Nanobody edits against TFIIH subunit TFB5

Target, general transcription and DNA repair factor IIH subunit TFB5 from Eurotiomycetidae: MPRAVRGVLIECDPSVKAIILKYDEERHDYIVEDLDDDRHLVIKESQLQNLKARLGKELDDKVMQPDESESE

Starting nanobody: QVQLVESVGGLVQPGDSLRLSCAASGPFSLIAVVAWFRQVPGKEREFVSHINSDGRTNYADSVEGRFTISRDSAKRTVYLQMNTLAPEDTAAYYCAADILYIRADDDSDDFDSWGQGTLVTVSS

The two are predicted to dock like this:
Amino acid sequence: MPRAVRGVLIECDPSVKAIILKYDEERHDYIVEDLDDDRHLVIKESQLQNLKARLGKELDDKVMQPDESESE
Amino acid sequence: QVQLVESVGGLVQPGDSLRLSCAASGPFSLIAVVAWFRQVPGKEREFVSHINSDGRTNYADSVEGRFTISRDSAKRTVYLQMNTLAPEDTAAYYCAADILYIRADDDSDDFDSWGQGTLVTVSS
Repeated sequence: MPRAVRGVLIECDPSVKAIILKYDEERHDYIVEDLDDDRHLVIKESQLQNLKARLGKELDDKVMQPDESESE
Repeated sequence: QVQLVESVGGLVQPGDSLRLSCAASGPFSLIAVVAWFRQVPGKEREFVSHINSDGRTNYADSVEGRFTISRDSAKRTVYLQMNTLAPEDTAAYYCAADILYIRADDDSDDFDSWGQGTLVTVSS
């Protein structure tokens, strides 16, 4: 008998939730349930650390780093 | 990655108060939870308190009633007001932050961003 998929409720900023939803569109790897709000998701417990690492890298690249593209 | 900078700690007497601050650089609005931990050399880090982005707070039993955590979003800073300090409160104090709040309340392994730590010494 396979183990049930355990979910972990997370709370985050709406912009972070939008990023997680985008990630999950690829292969549906992360999300067990999307609550009808802008701040909560139920994430597969086994995927939580991968999700945190991916978010950390993306947010460092987009928010904390100087925007190199711009412009001239 | 959010940078966190703690205020300078200090040497105080039993019964004194001290206020620590934790200033965040970067996207403070994306932080879901900020926590304080403390560590005595040779021991594991101990949860002290946390505050969520909506102001919800939680405290370790050992400090409840004596310590107060608060946040000031305009200054991008979280504070720990420590009252009635005792020698057993002597430790290195660390602030930590995460963009995901998981209700893993008192586990230091749940936090990815940490300050450098600040020493608080309460003389005996």

The site combined a target strand (V8 to E11) and the loop after it (C12, D13) with a hydrophobic helical surface (L55, L59, V63) bordered by K52. The binder's CDR3 lay across strand and helix, CDR1 reached L59 and V63, and CDR2 faced E11. Residues were numbered sequentially along each chain, not by an antibody scheme. Every structure and binding effect described here was a computational prediction, not a measurement. Each step edited the parent sequence, meaning the best design up to that point.

Step 1. P27E replaced a CDR1 proline that rested against target V63. According to the prediction, the variant bound about as well as the parent sequence, which was retained. The glutamate only grazed V63, suggesting that the proline's packing was dispensable.

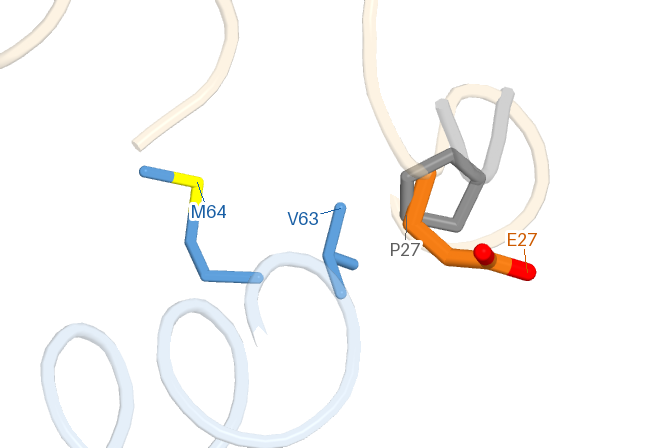
P27E beside target V63 and M64, with the old side chain in gray, the new one in orange and target residues in blue. In every panel, a dashed line is a polar contact in that particular model; some don't hold up in repeat predictions, and the text doesn't count them.

Step 2. P27G removed the same proline ring from target V63. With P27G in place, the binder was predicted to outperform the parent sequence, and the edit was kept. Glycine made little contact with V63, and binder L30 lost its packing against target D13, so the contacts did not explain the gain. A more flexible backbone may have let CDR1 settle more comfortably.

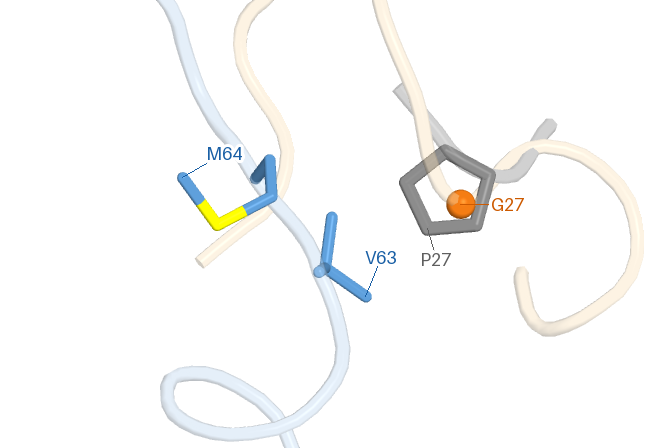
P27G beside target V63 and M64.

Step 3. G26I put a branched side chain on a CDR1 glycine that skimmed target V63 and Q65. Modelled engagement of the target waned, and the edit was dropped. This happened even though I26 packed against V63 and binder I99 gained contact with target L59. The β-branched residue may have restricted the loop at a cost greater than the packing repaid.

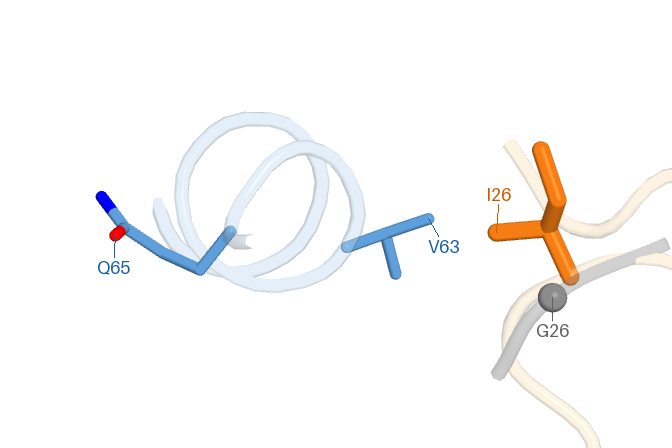
G26I beside target V63 and Q65.

Step 4. Y101L and D112N changed CDR3 together. Y101 had lain against target E11 and shared a backbone hydrogen bond with it, while D112 formed a salt bridge with target K52. Adding the pair was expected to make binding weaker, and neither edit was kept. L101 preserved both E11 contacts, N112 lost the bridge, and binder S53 gained a hydrogen bond to target R39. Losing either the aromatic ring or the charge could have been responsible.

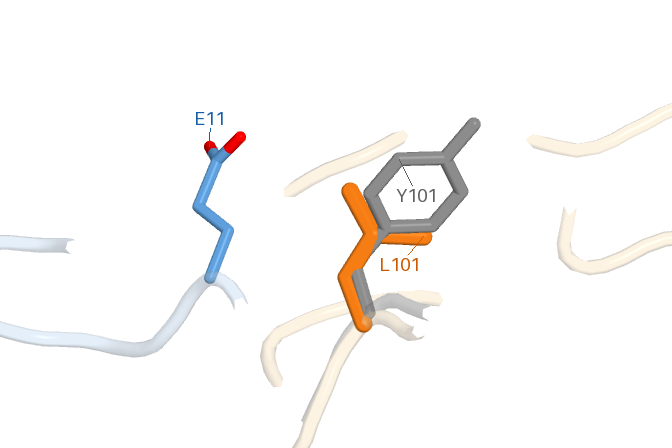
Y101L beside target E11.

Step 5. Y101R replaced the same tyrosine, with its packing and backbone bond to target E11. The edit strongly disfavored predicted binding and was discarded. Arginine kept both contacts and added a salt bridge to E11, but the binder shifted on the target. The charge pairing apparently could not make up for the fit that tyrosine had provided.

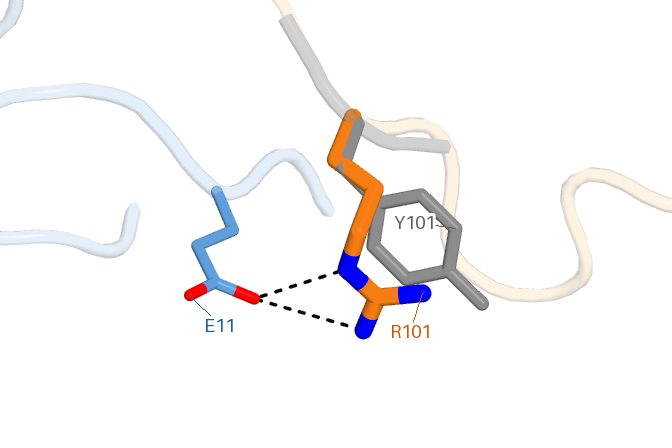
Y101R beside target E11.

Step 6. Logged S53Q, at a CDR2 serine that only brushed target E11 and R39. Computed affinity for the target improved, and the variant became the parent sequence. Q53 hydrogen-bonded to target D13 and R39 and also packed against D13. Glutamine's greater reach probably mattered, as did an amide that can both donate and accept hydrogen bonds between an acidic and a basic residue.

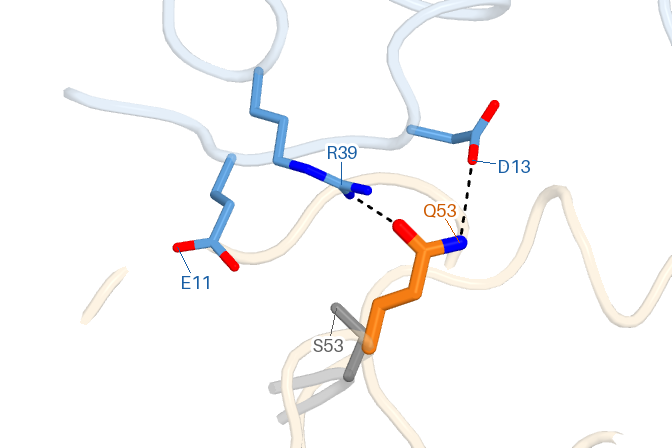
S53Q beside target E11, D13 and R39.

Step 7. R56A truncated a CDR2 arginine that formed a salt bridge with target E11. The prediction had this variant binding worse than the parent sequence, so R56 stayed. Alanine made no lasting target contact. The cost may have come from removing a long, positive side chain where binder D54 lay close to the similarly negative E11.

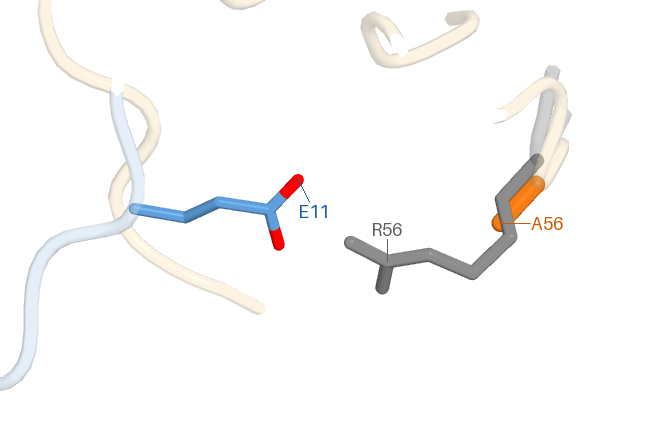
R56A beside target E11.

Step 8. G26Q changed the CDR1 glycine, which now lay at the fringe of target V63, Q65 and D67. With G26Q in place, the modelled binder roughly matched the parent sequence, and the edit was not adopted. Q26 found no stable partner on the target. Glycine thus seemed inessential here, and the earlier penalty more likely reflected isoleucine's shape or hydrophobicity.

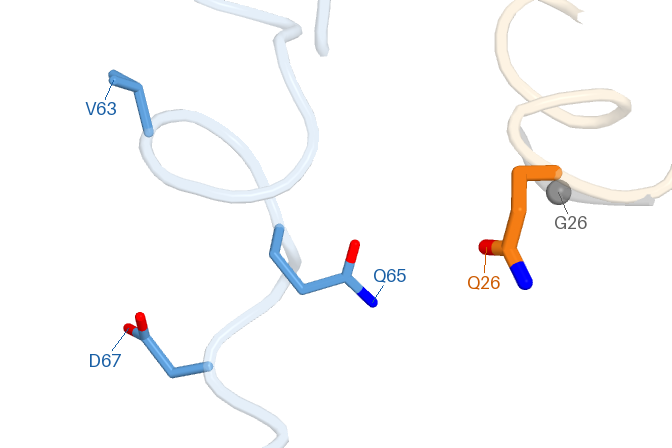
G26Q beside target V63, Q65 and D67.

Step 9. A32R and D98Y enlarged two binder residues. A32 in CDR1 had lightly touched target E11 and C12, and D98 in CDR3 had formed a salt bridge with target K52. Predicted engagement waned sharply, and the pair was rejected. The binder could not be placed reliably, leaving no new contacts to interpret. Crowding near the strand and loss of the bridge were both plausible causes.

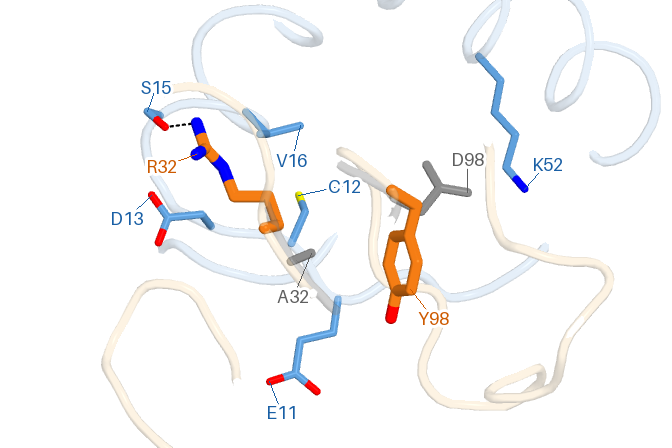
A32R and D98Y with target E11, C12, D13, S15, V16 and K52.

Step 10. A32G removed the methyl group near target E11 and C12, while Y101L replaced the ring lying on E11. Adding these edits was expected to make binding much weaker, and the parent sequence stood. No dependable binding arrangement emerged. Since Y101L had been compatible with a defined interface in step 4, suspicion fell on A32G or the combination, although the backgrounds differed.

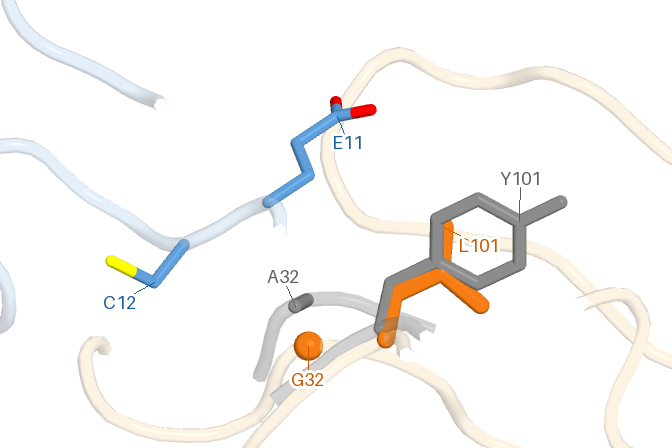
Y101L and A32G beside target E11 and C12.

Step 11. R103V and D110Q removed two charges from CDR3. R103 had scarcely reached target L9, and D110 had made a backbone hydrogen bond to target K52. Together the edits favored binding in the prediction, and both were carried forward. V103 formed a backbone-to-backbone hydrogen bond with L9 and packed against target L9 and I10, while Q110 kept the K52 bond. Valine suits β-strands and may have extended CDR3's pairing with the target strand, but neither edit was tested alone.

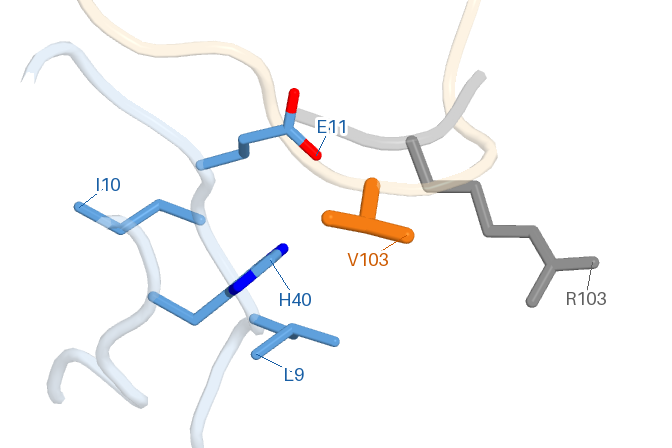
R103V beside target L9, I10, E11 and H40.

Step 12. Logged S29H and Q53R. S29 in CDR1 had grazed target D13, and Q53 had hydrogen-bonded to target D13 and R39. Computed affinity worsened, and both edits were dropped. H29 remained peripheral, while R53 formed a salt bridge with D13 but lost the R39 bond. Binder R76 gained a bridge to target D67, and binder N52 lost its hydrogen bond to target E11. Arginine probably suited the neighborhood of the positive R39 less well than an amide, though a cost from H29 was not excluded.

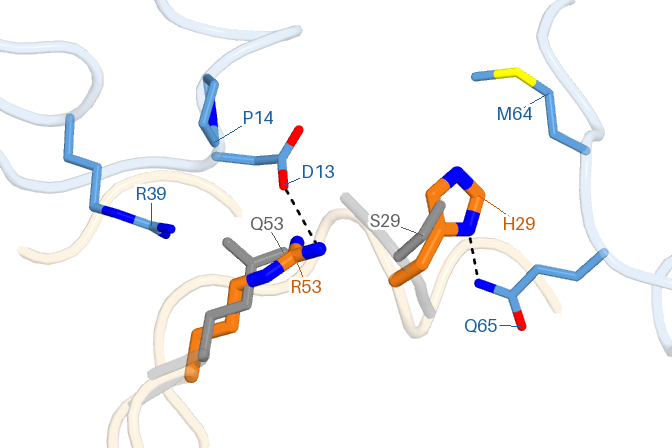
Q53R and S29H with target D13, P14, R39, M64 and Q65.

Step 13. S29A trimmed the serine near target D13, and I99L reshaped a CDR3 side chain resting on target L55. According to the prediction, the variant bound much like the parent sequence, which stayed in place. A29 still only brushed D13. L99 contacted target L55 and L59, and binder L100 reached target L51, but the bond from N52 to target E11 disappeared. These changes may have offset each other.

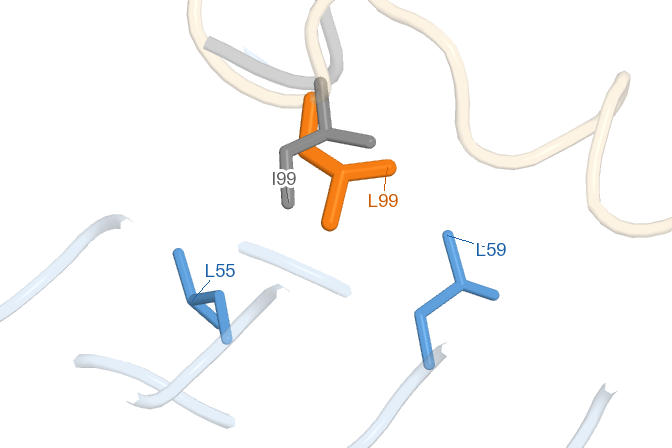
I99L beside target L55 and L59.

Step 14. I99L was applied alone to the isoleucine lying against target L55. With it in place, the binder approximately matched the parent sequence in predicted binding, and I99 was retained. L99 now packed against target L59 instead of L55. Again L100 gained target L51 and N52 lost its E11 bond. This helical surface appeared to accept either aliphatic shape.

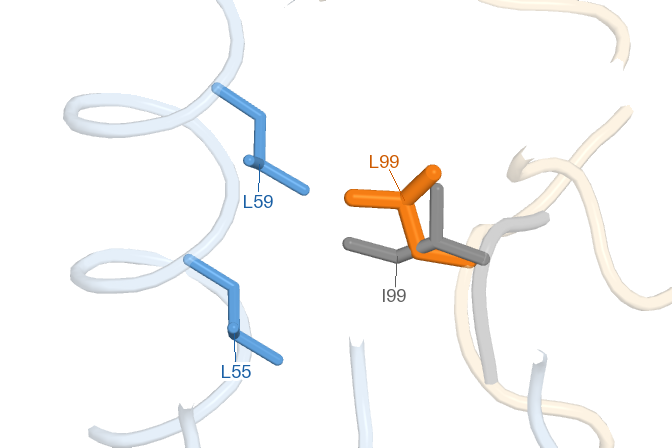
I99L with target L55 and L59.

Step 15. R56K and D112N altered the binder's salt-bridge partners for target E11 and K52, respectively. Modelled engagement persisted essentially unchanged, and the pair was not adopted. K56 had no consistent target contact and N112 only skimmed K52, so neither bridge seemed essential. Read with step 7, this suggested that positive charge or length at position 56 mattered more than the bridge itself. It also pointed toward Y101L as the likelier liability in step 4.

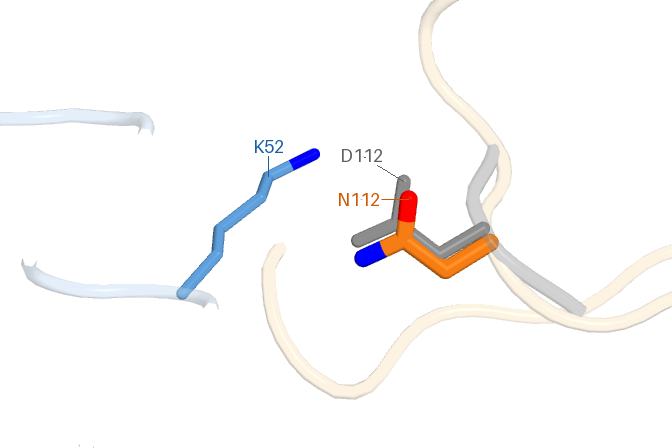
D112N beside target K52.

Step 16. S29A alone removed the hydroxyl from the serine bordering target D13. Adding it was expected to make little difference to binding, and the parent sequence was kept. A29 stayed in marginal contact with D13, and L100 again picked up target L51. The hydroxyl appeared unimportant, and the L51 contact evidently did not require I99L.

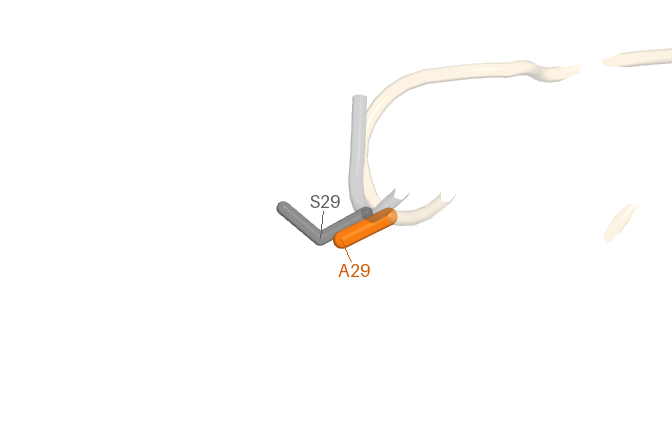
S29A, with no target residue close enough to be drawn.

Step 17. I102V shortened a CDR3 side chain that packed against target L48. The edit had a roughly neutral influence on predicted binding and was not kept. V102 made only glancing contact with target L9, I10 and L48, while L100 gained target L51. Either the L48 packing contributed little or the neighboring adjustment compensated.

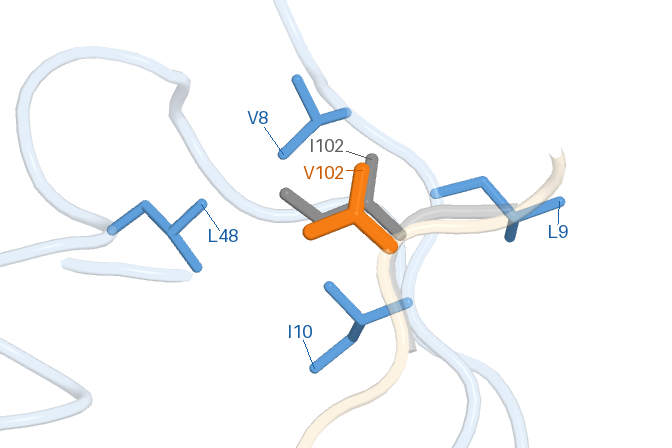
I102V beside target V8, L9, I10 and L48.

The best design came from step 11, carried P27G, S53Q, R103V and D110Q, and had this sequence: QVQLVESVGGLVQPGDSLRLSCAASGGFSLIAVVAWFRQVPGKEREFVSHINQDGRTNYADSVEGRFTISRDSAKRTVYLQMNTLAPEDTAAYYCAADILYIVADDDSDQFDSWGQGTLVTVSS

It was predicted to bind far better than the starting nanobody, with a confidently modelled interface.

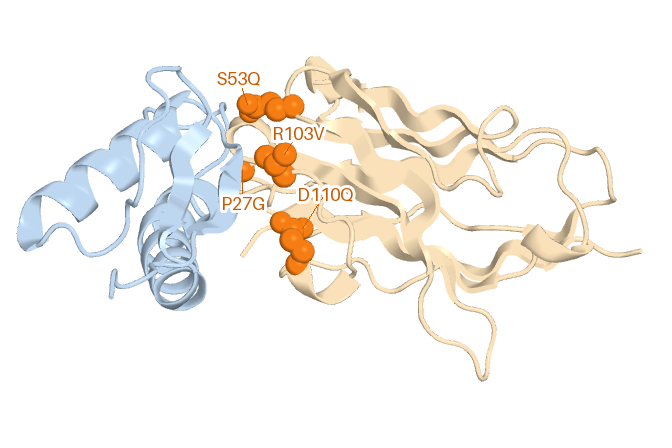
The whole final complex, with the target in pale blue, the binder in pale orange and side chains that differ from the start as orange spheres.

Overall, the predictions favored a CDR3 that paired its backbone with the target strand, through Y101 at target E11 and V103 at target L9. Tyrosine was preferred at 101, and valine at 103 was favored in company with Q110. Aliphatic side chains covered the hydrophobic surface: binder L100 on target I10, C12 and L55, I99 on L55, I102 on L48, and L30 on V16 and L59. Similar side chains were tolerated at 99 and 102. Binder D98, D112 and the backbone of Q110 engaged target K52, although the D112 bridge appeared dispensable.

At the polar edge, the predictions favored a neutral amide at binder position 53, spanning target D13 and R39, and a long, positive residue at 56. In CDR1 they preferred glycine at 27. They argued against isoleucine at 26, alanine at 56 and especially arginine at 101. They also disfavored the paired edits that included Y101L, Q53R, D98Y or a change to A32, though individual blame remained uncertain. An extra salt bridge or hydrophobic contact did not reliably improve predicted binding.